The binder covered a mostly helical surface on the RNase III domain of ribonuclease 3 from Neisseria meningitidis serogroup A, where leucines, methionines and phenylalanines lay within a border of charged side chains. All structures and binding effects described here were computed, not measured.

Target sequence: HAAIQKKLGYAFRDISLLRQALTHRSHHAKHNERFEFVGDSILNYTVARMLFDAFPKLTEGELSRLRASLVNEGVLAEMAAEMNVGDGLYLGAGELKSGGFRRPSILADAMEAMFAAVSFDAD

Starting minibinder, 94 residues: SKEEYKELQQEAKDKFEEKFGDADLSDKKIRKEAGELVREEKKKLLLFLISELVKSEALRNFLAKFLEVIFSSLTEDDKSDFLDAFVEEHFPNR

In silico complex, binder last:
Amino acid sequence: HAAIQKKLGYAFRDISLLRQALTHRSHHAKHNERFEFVGDSILNYTVARMLFDAFPKLTEGELSRLRASLVNEGVLAEMAAEMNVGDGLYLGAGELKSGGFRRPSILADAMEAMFAAVSFDAD
Amino acid sequence: SKEEYKELQQEAKDKFEEKFGDADLSDKKIRKEAGELVREEKKKLLLFLISELVKSEALRNFLAKFLEVIFSSLTEDDKSDFLDAFVEEHFPNR
């Protein structure tokens, strides 16, 4: 996982956090779904707060639409691709065989989990 | 700081007024150019906000990379929304 840490600009103190963030449920019971839950909250809170501060005259509905256009599967999958996250994923045999390392939903979930992993390790 | 944020906001407003103050924002070419300026200035403001809101340097850097991807992925509707929101915020009588 040296390549991913280099792309992040961050060296994990506990590399098992990064490993878990990259582990799809098909591969192991200690997988990334709870990390994804936390990472989703980190991203949505941060972006919501930034939009709140940057656009003081927008309504809640307008802010919610703008946040959804910024924090979504497509954007997260694109970032994961730029970082070659797919190369570092732990997938079960069936998922790997079906091209799971390229699947946007798997890439986006791993990216959210990585935000949580960095937050846990740097805390 | 709050002063730095206000200076960035004022700088964005001043640049827009200088280049597009009396421009016809319904003109397709003008609207595209104005939108590009607004998005670049808003990106600067958002990067500054990340640096103020998030204390962990590691998380700040990760979120900044995410923001860069966000701006590279905007649809034409998103781009238009950024311009319209900026104009409404800074030039409400327009």
């Amino acid at each position: 996982h040296a390549a991913i840490q280099k792309k992040l600009g961050y060296a994990f103190r506990d590399i098992s956090l990064l490993r878990q963030a990259l582990t799809h449920r098909s591969h192991h019971a200690k997988h990334n779904e709870r990390f994804e839950f936390v990472g989703d909250s980190i991203l949505n809170y941060t972006v919501a707060r930034m939009l709140f501060d940057a656009f003081p005259k927008l309504t809640e509905g307008e802010l919610s639409r703008l946040r959804a256009s910024l924090v979504n599967e497509g954007v997260l999958a694109e970032m994961a691709a730029e970082m070659n996250v797919g190369d570092g994923l732990y997938l079960g045999a069936g998922e790997l065989k079906s091209g799971g390392f390229r699947r946007p939903s798997i890439l986006a979930d791993a990216m959210e989990a990585m935000f949580a992993a960095v937050s846990f390790d740097a805390d | 700081s709050k002063e730095e944020y206000k200076e960035l906001q004022q700088e964005a407003k001043d640049k827009f007024e200088e280049k597009f103050g009396d421009a016809d924002l319904s003109d397709k070419k003008i609207r595209k150019e104005a939108g590009e300026l607004v998005r670049e200035e808003k990106k600067k403001l958002l990067l500054f906000l990340i640096s103020e809101l998030v204390k962990s340097e590691a998380l700040r850097n990760f979120l900044a990379k995410f923001l860069e991807v966000i701006f590279s992925s905007l649809t034409e509707d998103d781009k238009s929304d950024f311009l319209d929101a900026f104009v409404e915020e800074h030039f409400p009588n327009r």

Each round made one or more swaps in the parent, meaning the best design up to that point. Swaps always refer to binder residues.

Round 1 made K65R in helix 3, where the lysine hydrogen-bonded to the backbone of target K7 and leaned on L8. Adding K65R was predicted to make binding no different, and the parent stayed. Arginine kept the hydrogen bond and touched target M83 instead of L8, so either long, basic side chain apparently served.

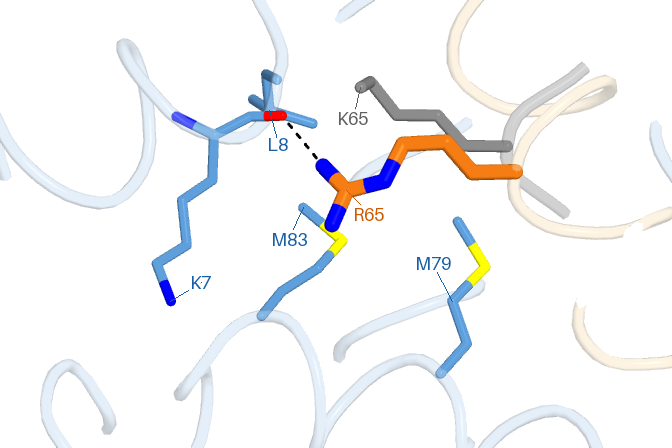
K65R is shown with the old side chain in gray, the new one in orange, and target K7, L8, M79 and M83 in blue. In every panel, a dashed line is a polar contact in that particular model; some don't hold up in repeat predictions, and the text doesn't count them.

Round 2 tried F66I, replacing a helix 3 ring that sat among target L43, V71, V75, L76, M79 and F115. The swap yielded a binder expected to grip less firmly than the parent, and it was dropped. The variant could not be placed reliably on the target. A smaller, beta-branched side chain probably left this hydrophobic pocket underfilled.

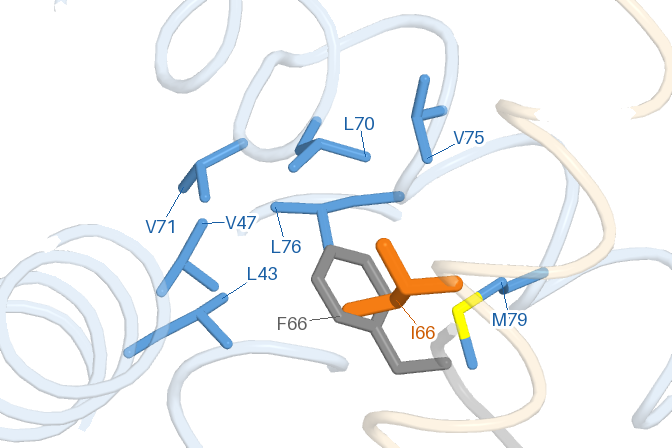
F66I is shown among target L43, V47, L70, V71, V75, L76 and M79.

Round 3 combined S56Y, A58I and L67A. The loop serine grazed target A122, while in helix 3 the alanine rested on target Y10 and the leucine brushed M50. For the complex, this was a large predicted loss of affinity, and the swaps were discarded. No dependable binding mode emerged. Crowding at binder positions 56 and 58 or lost packing at 67 could have been responsible.

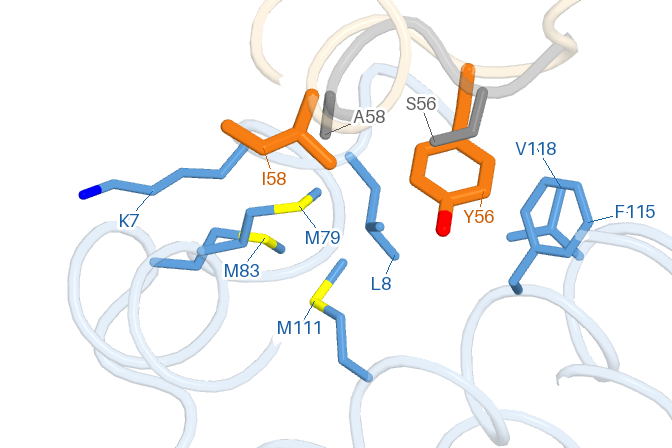
A58I and S56Y are shown with the old binder laid onto the new pose, near target K7, L8, M79, M83, M111, F115 and V118.

Round 4 made V69I, S73K and D78Q. In helix 3, the valine touched target E78 and M79 and the serine hydrogen-bonded to target E78; the aspartate, in helix 4, skimmed target S69. Versus the parent, the variant was predicted to bind about equally well and was not kept. The isoleucine retained target M79, the lysine paired with E82 and the glutamine hydrogen-bonded to the S69 backbone. Losses elsewhere, including the bond to target K7, may have offset these gains.

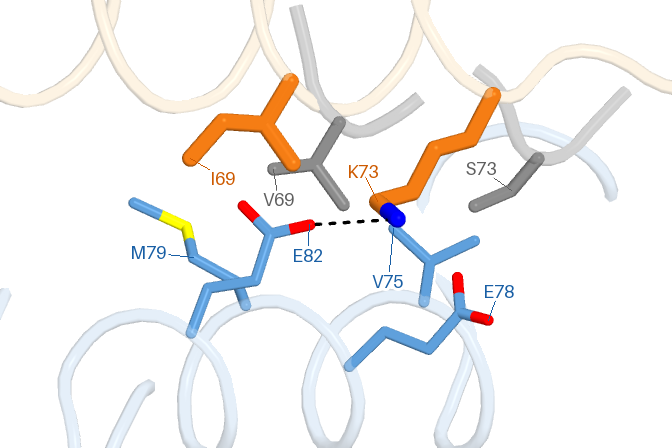
V69I and S73K are shown beside target V75, E78, M79 and E82.

Round 5 grouped S56Y, L63S and K65M. The serine lay near target A122, the helix 3 leucine covered T46 and F115, and the lysine engaged K7 and L8. Adding these swaps was expected to make binding much weaker, so the parent stood. The modelled placement was uncertain. Serine would supply less nonpolar surface than leucine, and methionine cannot donate lysine's hydrogen bond, though S56Y could also have contributed.

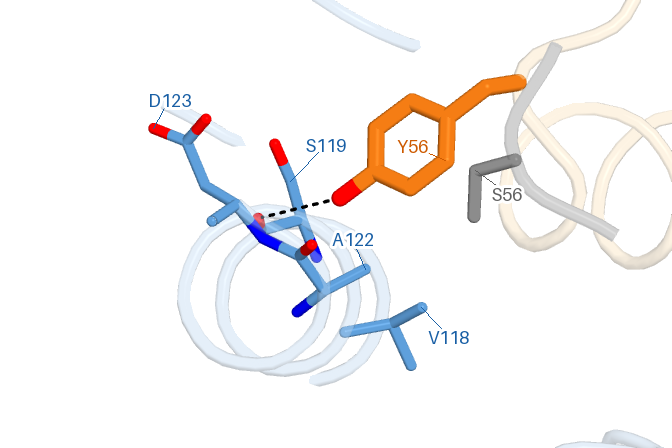
S56Y is shown near target V118, S119, A122 and D123.

Round 6 introduced L53R, K65Q and S73G. The leucine, in helix 2, lay against target R49, while the lysine and serine hydrogen-bonded to target K7 and E78, respectively. The resulting binder was predicted to hold less firmly than the parent and was set aside. Its contacts could not be assigned with confidence. Repulsion between the new arginine and target R49 was one plausible cause, and a helix loosened by glycine was another.

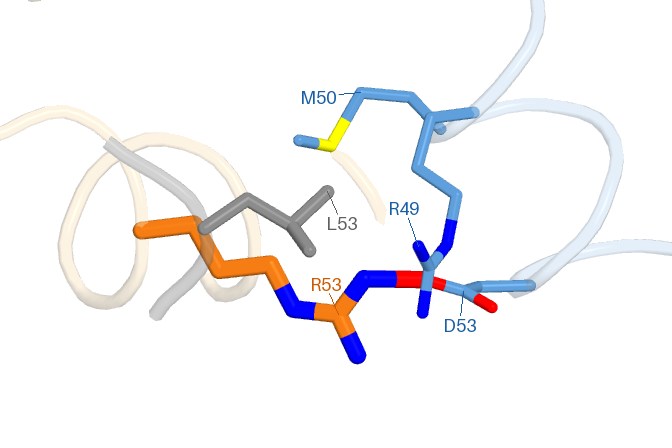
L53R is shown with target R49, M50 and D53.

Round 7 made F62L, V69I and S73I along helix 3. The phenylalanine nestled among target L8, M79, M111, M114, F115 and V118, the valine met E78 and M79, and the serine bonded to E78. In the modelled complex the change was roughly affinity-neutral, and it was not carried forward. The leucine kept target L8, F115 and V118 but lost the methionines. Binder I69 kept the valine's partners, I73 reached target V75, and binder L59 gained target I42 and F115, perhaps compensating for the missing ring.

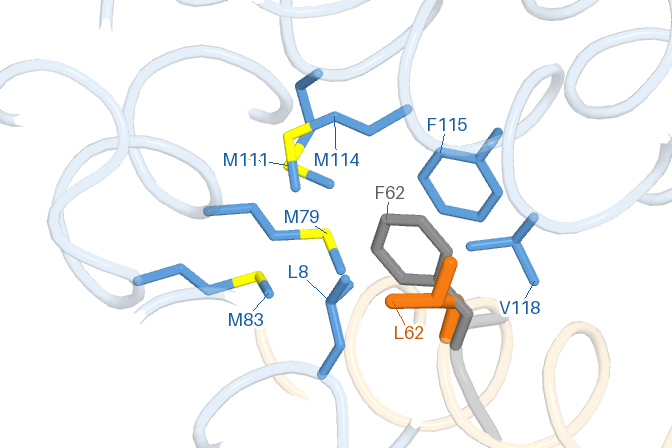
F62L is shown among target L8, M79, M83, M111, M114, F115 and V118.

Round 8 tested F62I alone, in the same pocket around target M111 and F115. Versus the parent, it was predicted to bind worse and was rejected. No trustworthy pose was found. Isoleucine branches closer to the backbone than leucine and may have suited the helix or pocket less well, although leucine had been tested only alongside other swaps.

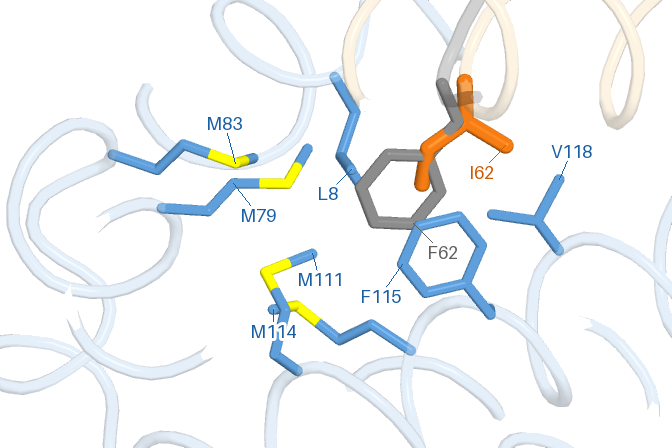
F62I is shown among target L8, M79, M83, M111, M114, F115 and V118.

Round 9 made E89Y in helix 4, where the glutamate rested on target P56. Adding E89Y was predicted to weaken binding, and the glutamate stayed. The variant's position on the target was too uncertain for contacts to explain the loss. An acid may simply have been a better neighbor for a loop carrying target K57.

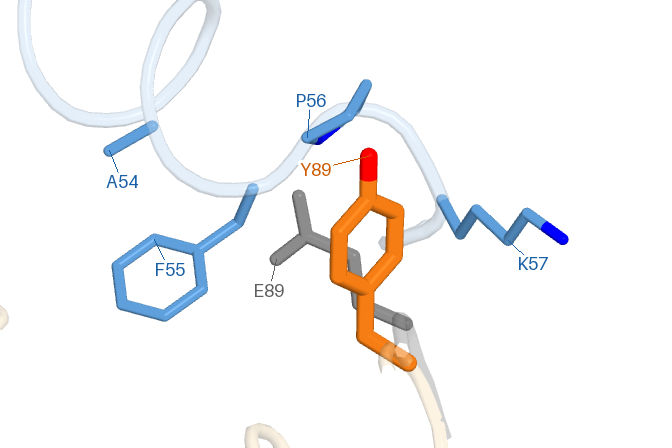
E89Y is shown beside target A54, F55, P56 and K57.

Round 10 combined L53W, S73Y and E88Q. The leucine touched target R49, the serine bonded to target E78, and the helix 4 glutamate only just reached target K57. These swaps yielded a binder with a looser computed grip than the parent's, and none was retained. The complex had no well-defined arrangement. The added aromatic bulk may have been hard to accommodate, but no swap was isolated.

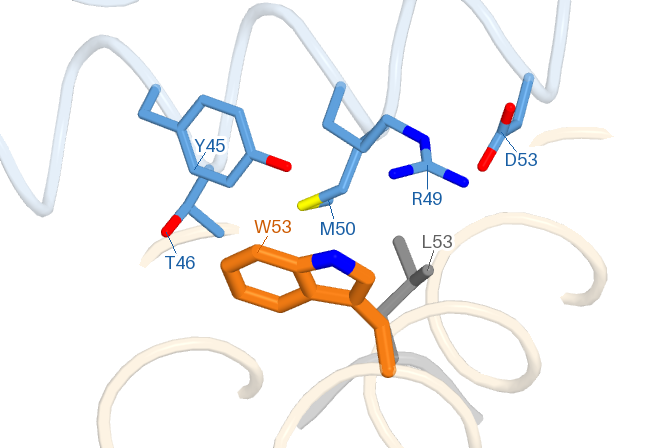
L53W is shown with target Y45, T46, R49, M50 and D53.

Round 11 brought together K65R, I70A and E88K. The lysine engaged target K7 and L8, the helix 3 isoleucine pressed on target L70, and the glutamate grazed target K57. For the complex, this was predicted to be a strongly affinity-enhancing change, and the variant became the parent. The arginine kept the bond to target K7, the alanine touched both L70 and V75, and the new lysine formed a salt bridge with target E62. Binder F71 also met target L70. Since K65R alone had been neutral, the gain probably involved a closer fit around alanine, the new charge pair, or both.

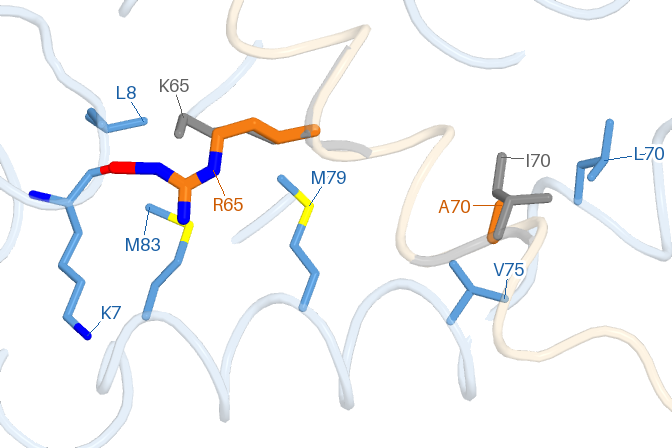
K65R and I70A are shown with target K7, L8, L70, V75, M79 and M83.

Round 12 tried S72R, S73M and D78Q. Binder S72, in helix 3, had no consistent partner, S73 bonded to target E78, and binder D78 lay against target S69. Versus the new parent, the variant was expected to bind about as well and was passed over. The arginine paired with target E82, the methionine spread over G74, V75 and E78, and the glutamine stayed on S69. Losing the serine's hydrogen bond may have cancelled any benefit.

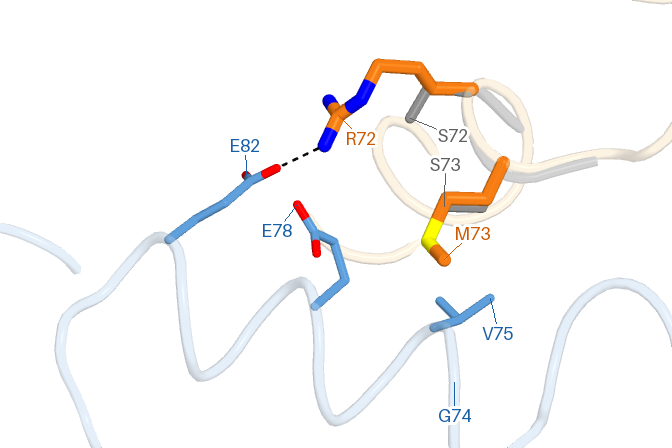
S73M and S72R are shown beside target G74, V75, E78 and E82.

Round 13 made F66M, A85M and K88F. The phenylalanine filled the pocket around target L43, the helix 4 alanine touched target F55 and L58, and the lysine paired with E62. Adding these swaps was predicted to make binding far weaker, and they were dropped. Binder M66 fell short of target V75 and F115, binder M85 traded target F55 for E62 and L66, and binder F88 merely brushed target K57. A less completely filled pocket and the lost salt bridge were both likely costs.

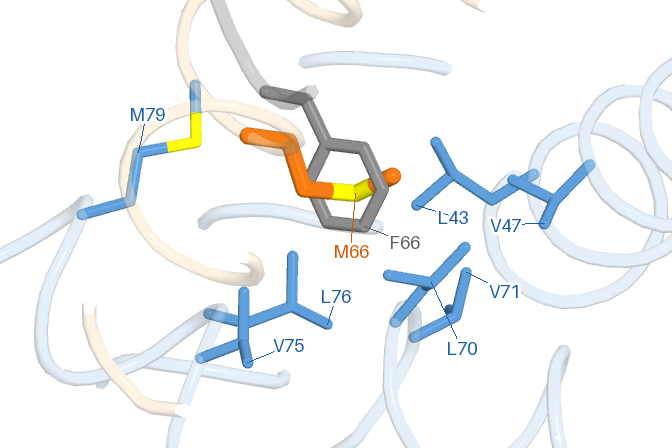
F66M is shown among target L43, V47, L70, V71, V75, L76 and M79.

Round 14 tested L49F in helix 2, where the leucine lay on target M50. It yielded a binder modelled to grip less firmly than the parent, so leucine remained. The ring kept target M50 and added D53 and A54. The contacts did not explain the decline, as touching more of the target brought no advantage here.

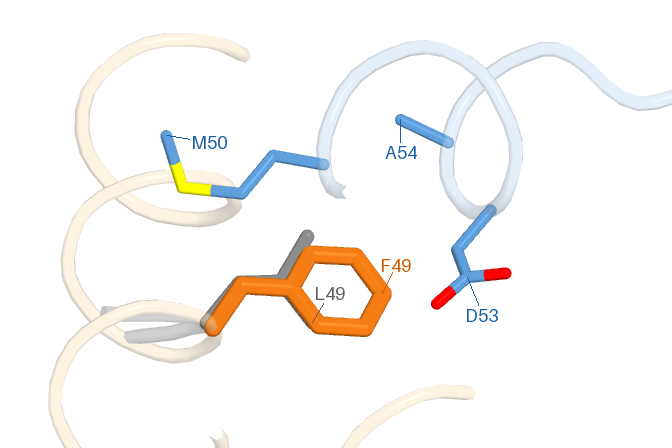
L49F is shown against target M50, D53 and A54.

Round 15 made F66W, replacing the ring surrounded by target L43, V71, V75, L76, M79 and F115. In the complex, this was computed to be about affinity-neutral, and the parent was unchanged. Tryptophan gained target V47 while giving up V75 and L76. Taken with the isoleucine and methionine variants, this suggested a pocket suited to a large aromatic side chain.

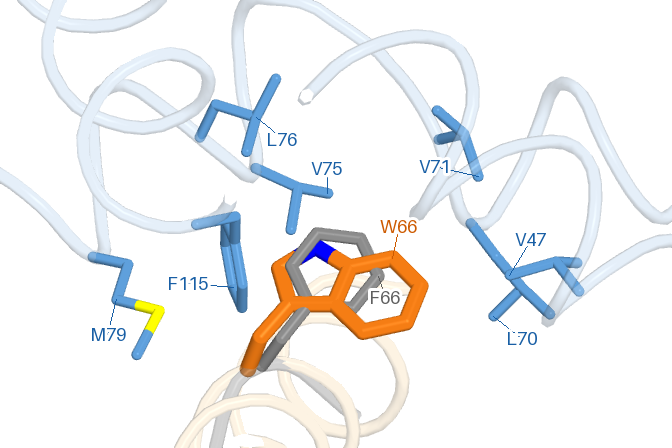
F66W is shown among target V47, L70, V71, V75, L76, M79 and F115.

Round 16 combined I50L, S72R and D78Q. The helix 2 isoleucine touched target M50, the serine lacked a steady contact, and the aspartate met target S69. Versus the parent, the variant was predicted to bind better, and all three swaps were carried forward. The leucine and glutamine kept their predecessors' partners, and the arginine formed salt bridges with target E78 and E82. Binder L49 gained target D53 and A54, and binder L53 gained target T46. Leucine may have seated helix 2 better, or the other swaps may have helped once S73M was absent.

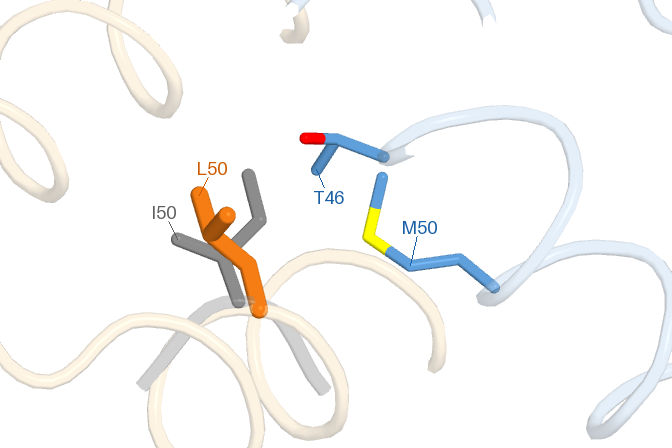
I50L is shown with target T46 and M50.

Round 17 made K42V in helix 2, where the lysine leaned on target F55. Adding K42V was expected to make binding slightly tighter, and it was kept. Valine stayed on target F55, where a compact nonpolar group plausibly suited the ring. Binder E89 gained target F55 and a hydrogen bond to the K57 backbone, but binder Y5 lost its bond to target D53, one of several losses that may have limited the gain.

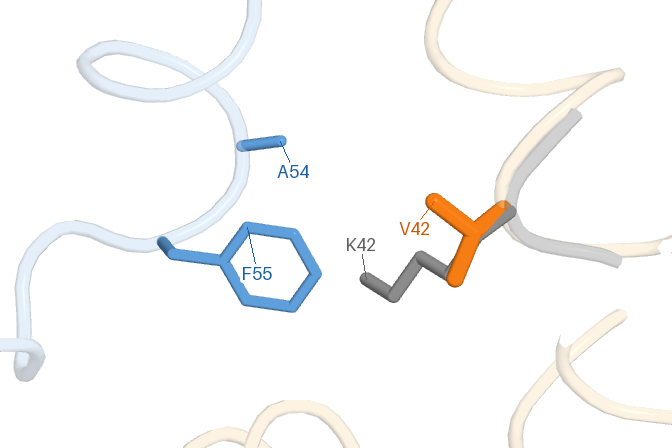
K42V is shown beside target A54 and F55.

The best design overall carried K42V, I50L, K65R, I70A, S72R, D78Q and E88K, and was predicted to bind far better than the start, with a confidently modelled interface.

Final sequence: SKEEYKELQQEAKDKFEEKFGDADLSDKKIRKEAGELVREEVKKLLLFLLSELVKSEALRNFLARFLEVAFRSLTEDQKSDFLDAFVKEHFPNR

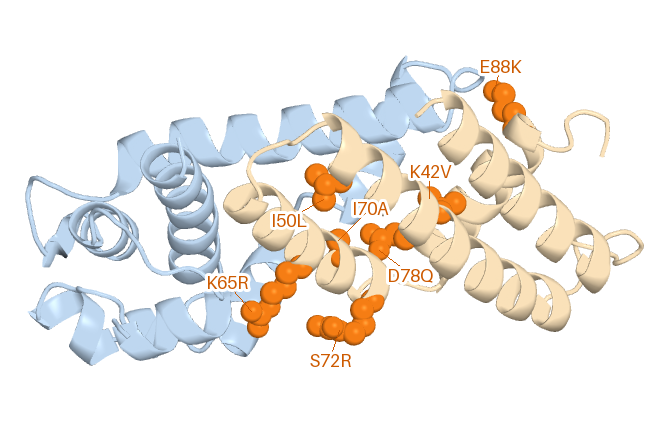
The whole final complex is shown with the target in pale blue, the binder in pale orange, and side chains that differ from the start as orange spheres.

The predictions favored a binder anchored by helix 3, with F62 among the target's methionines and F115, and a large aromatic at binder position 66 facing target L43, V71 and M79. Leucine at 62 was tolerated alongside other swaps. On helix 2, they favored leucines at 49 and 50 over target M50, leucine at 53 against target R49 and, slightly, valine at 42 on target F55. The best combinations also had a small residue at binder position 70, arginine at 72 facing target E82 and lysine at 88 facing target E62, although none of these, nor leucine at 50, was tested alone. Lysine or arginine served at 65.

The predictions disfavored isoleucine at binder positions 62 and 66, phenylalanine at 49 and tyrosine at 89. With less certainty about the individual swaps, they also went against combinations that put tyrosine at 56, replaced the leucine at 53, or shrank the leucines at 63 or 67.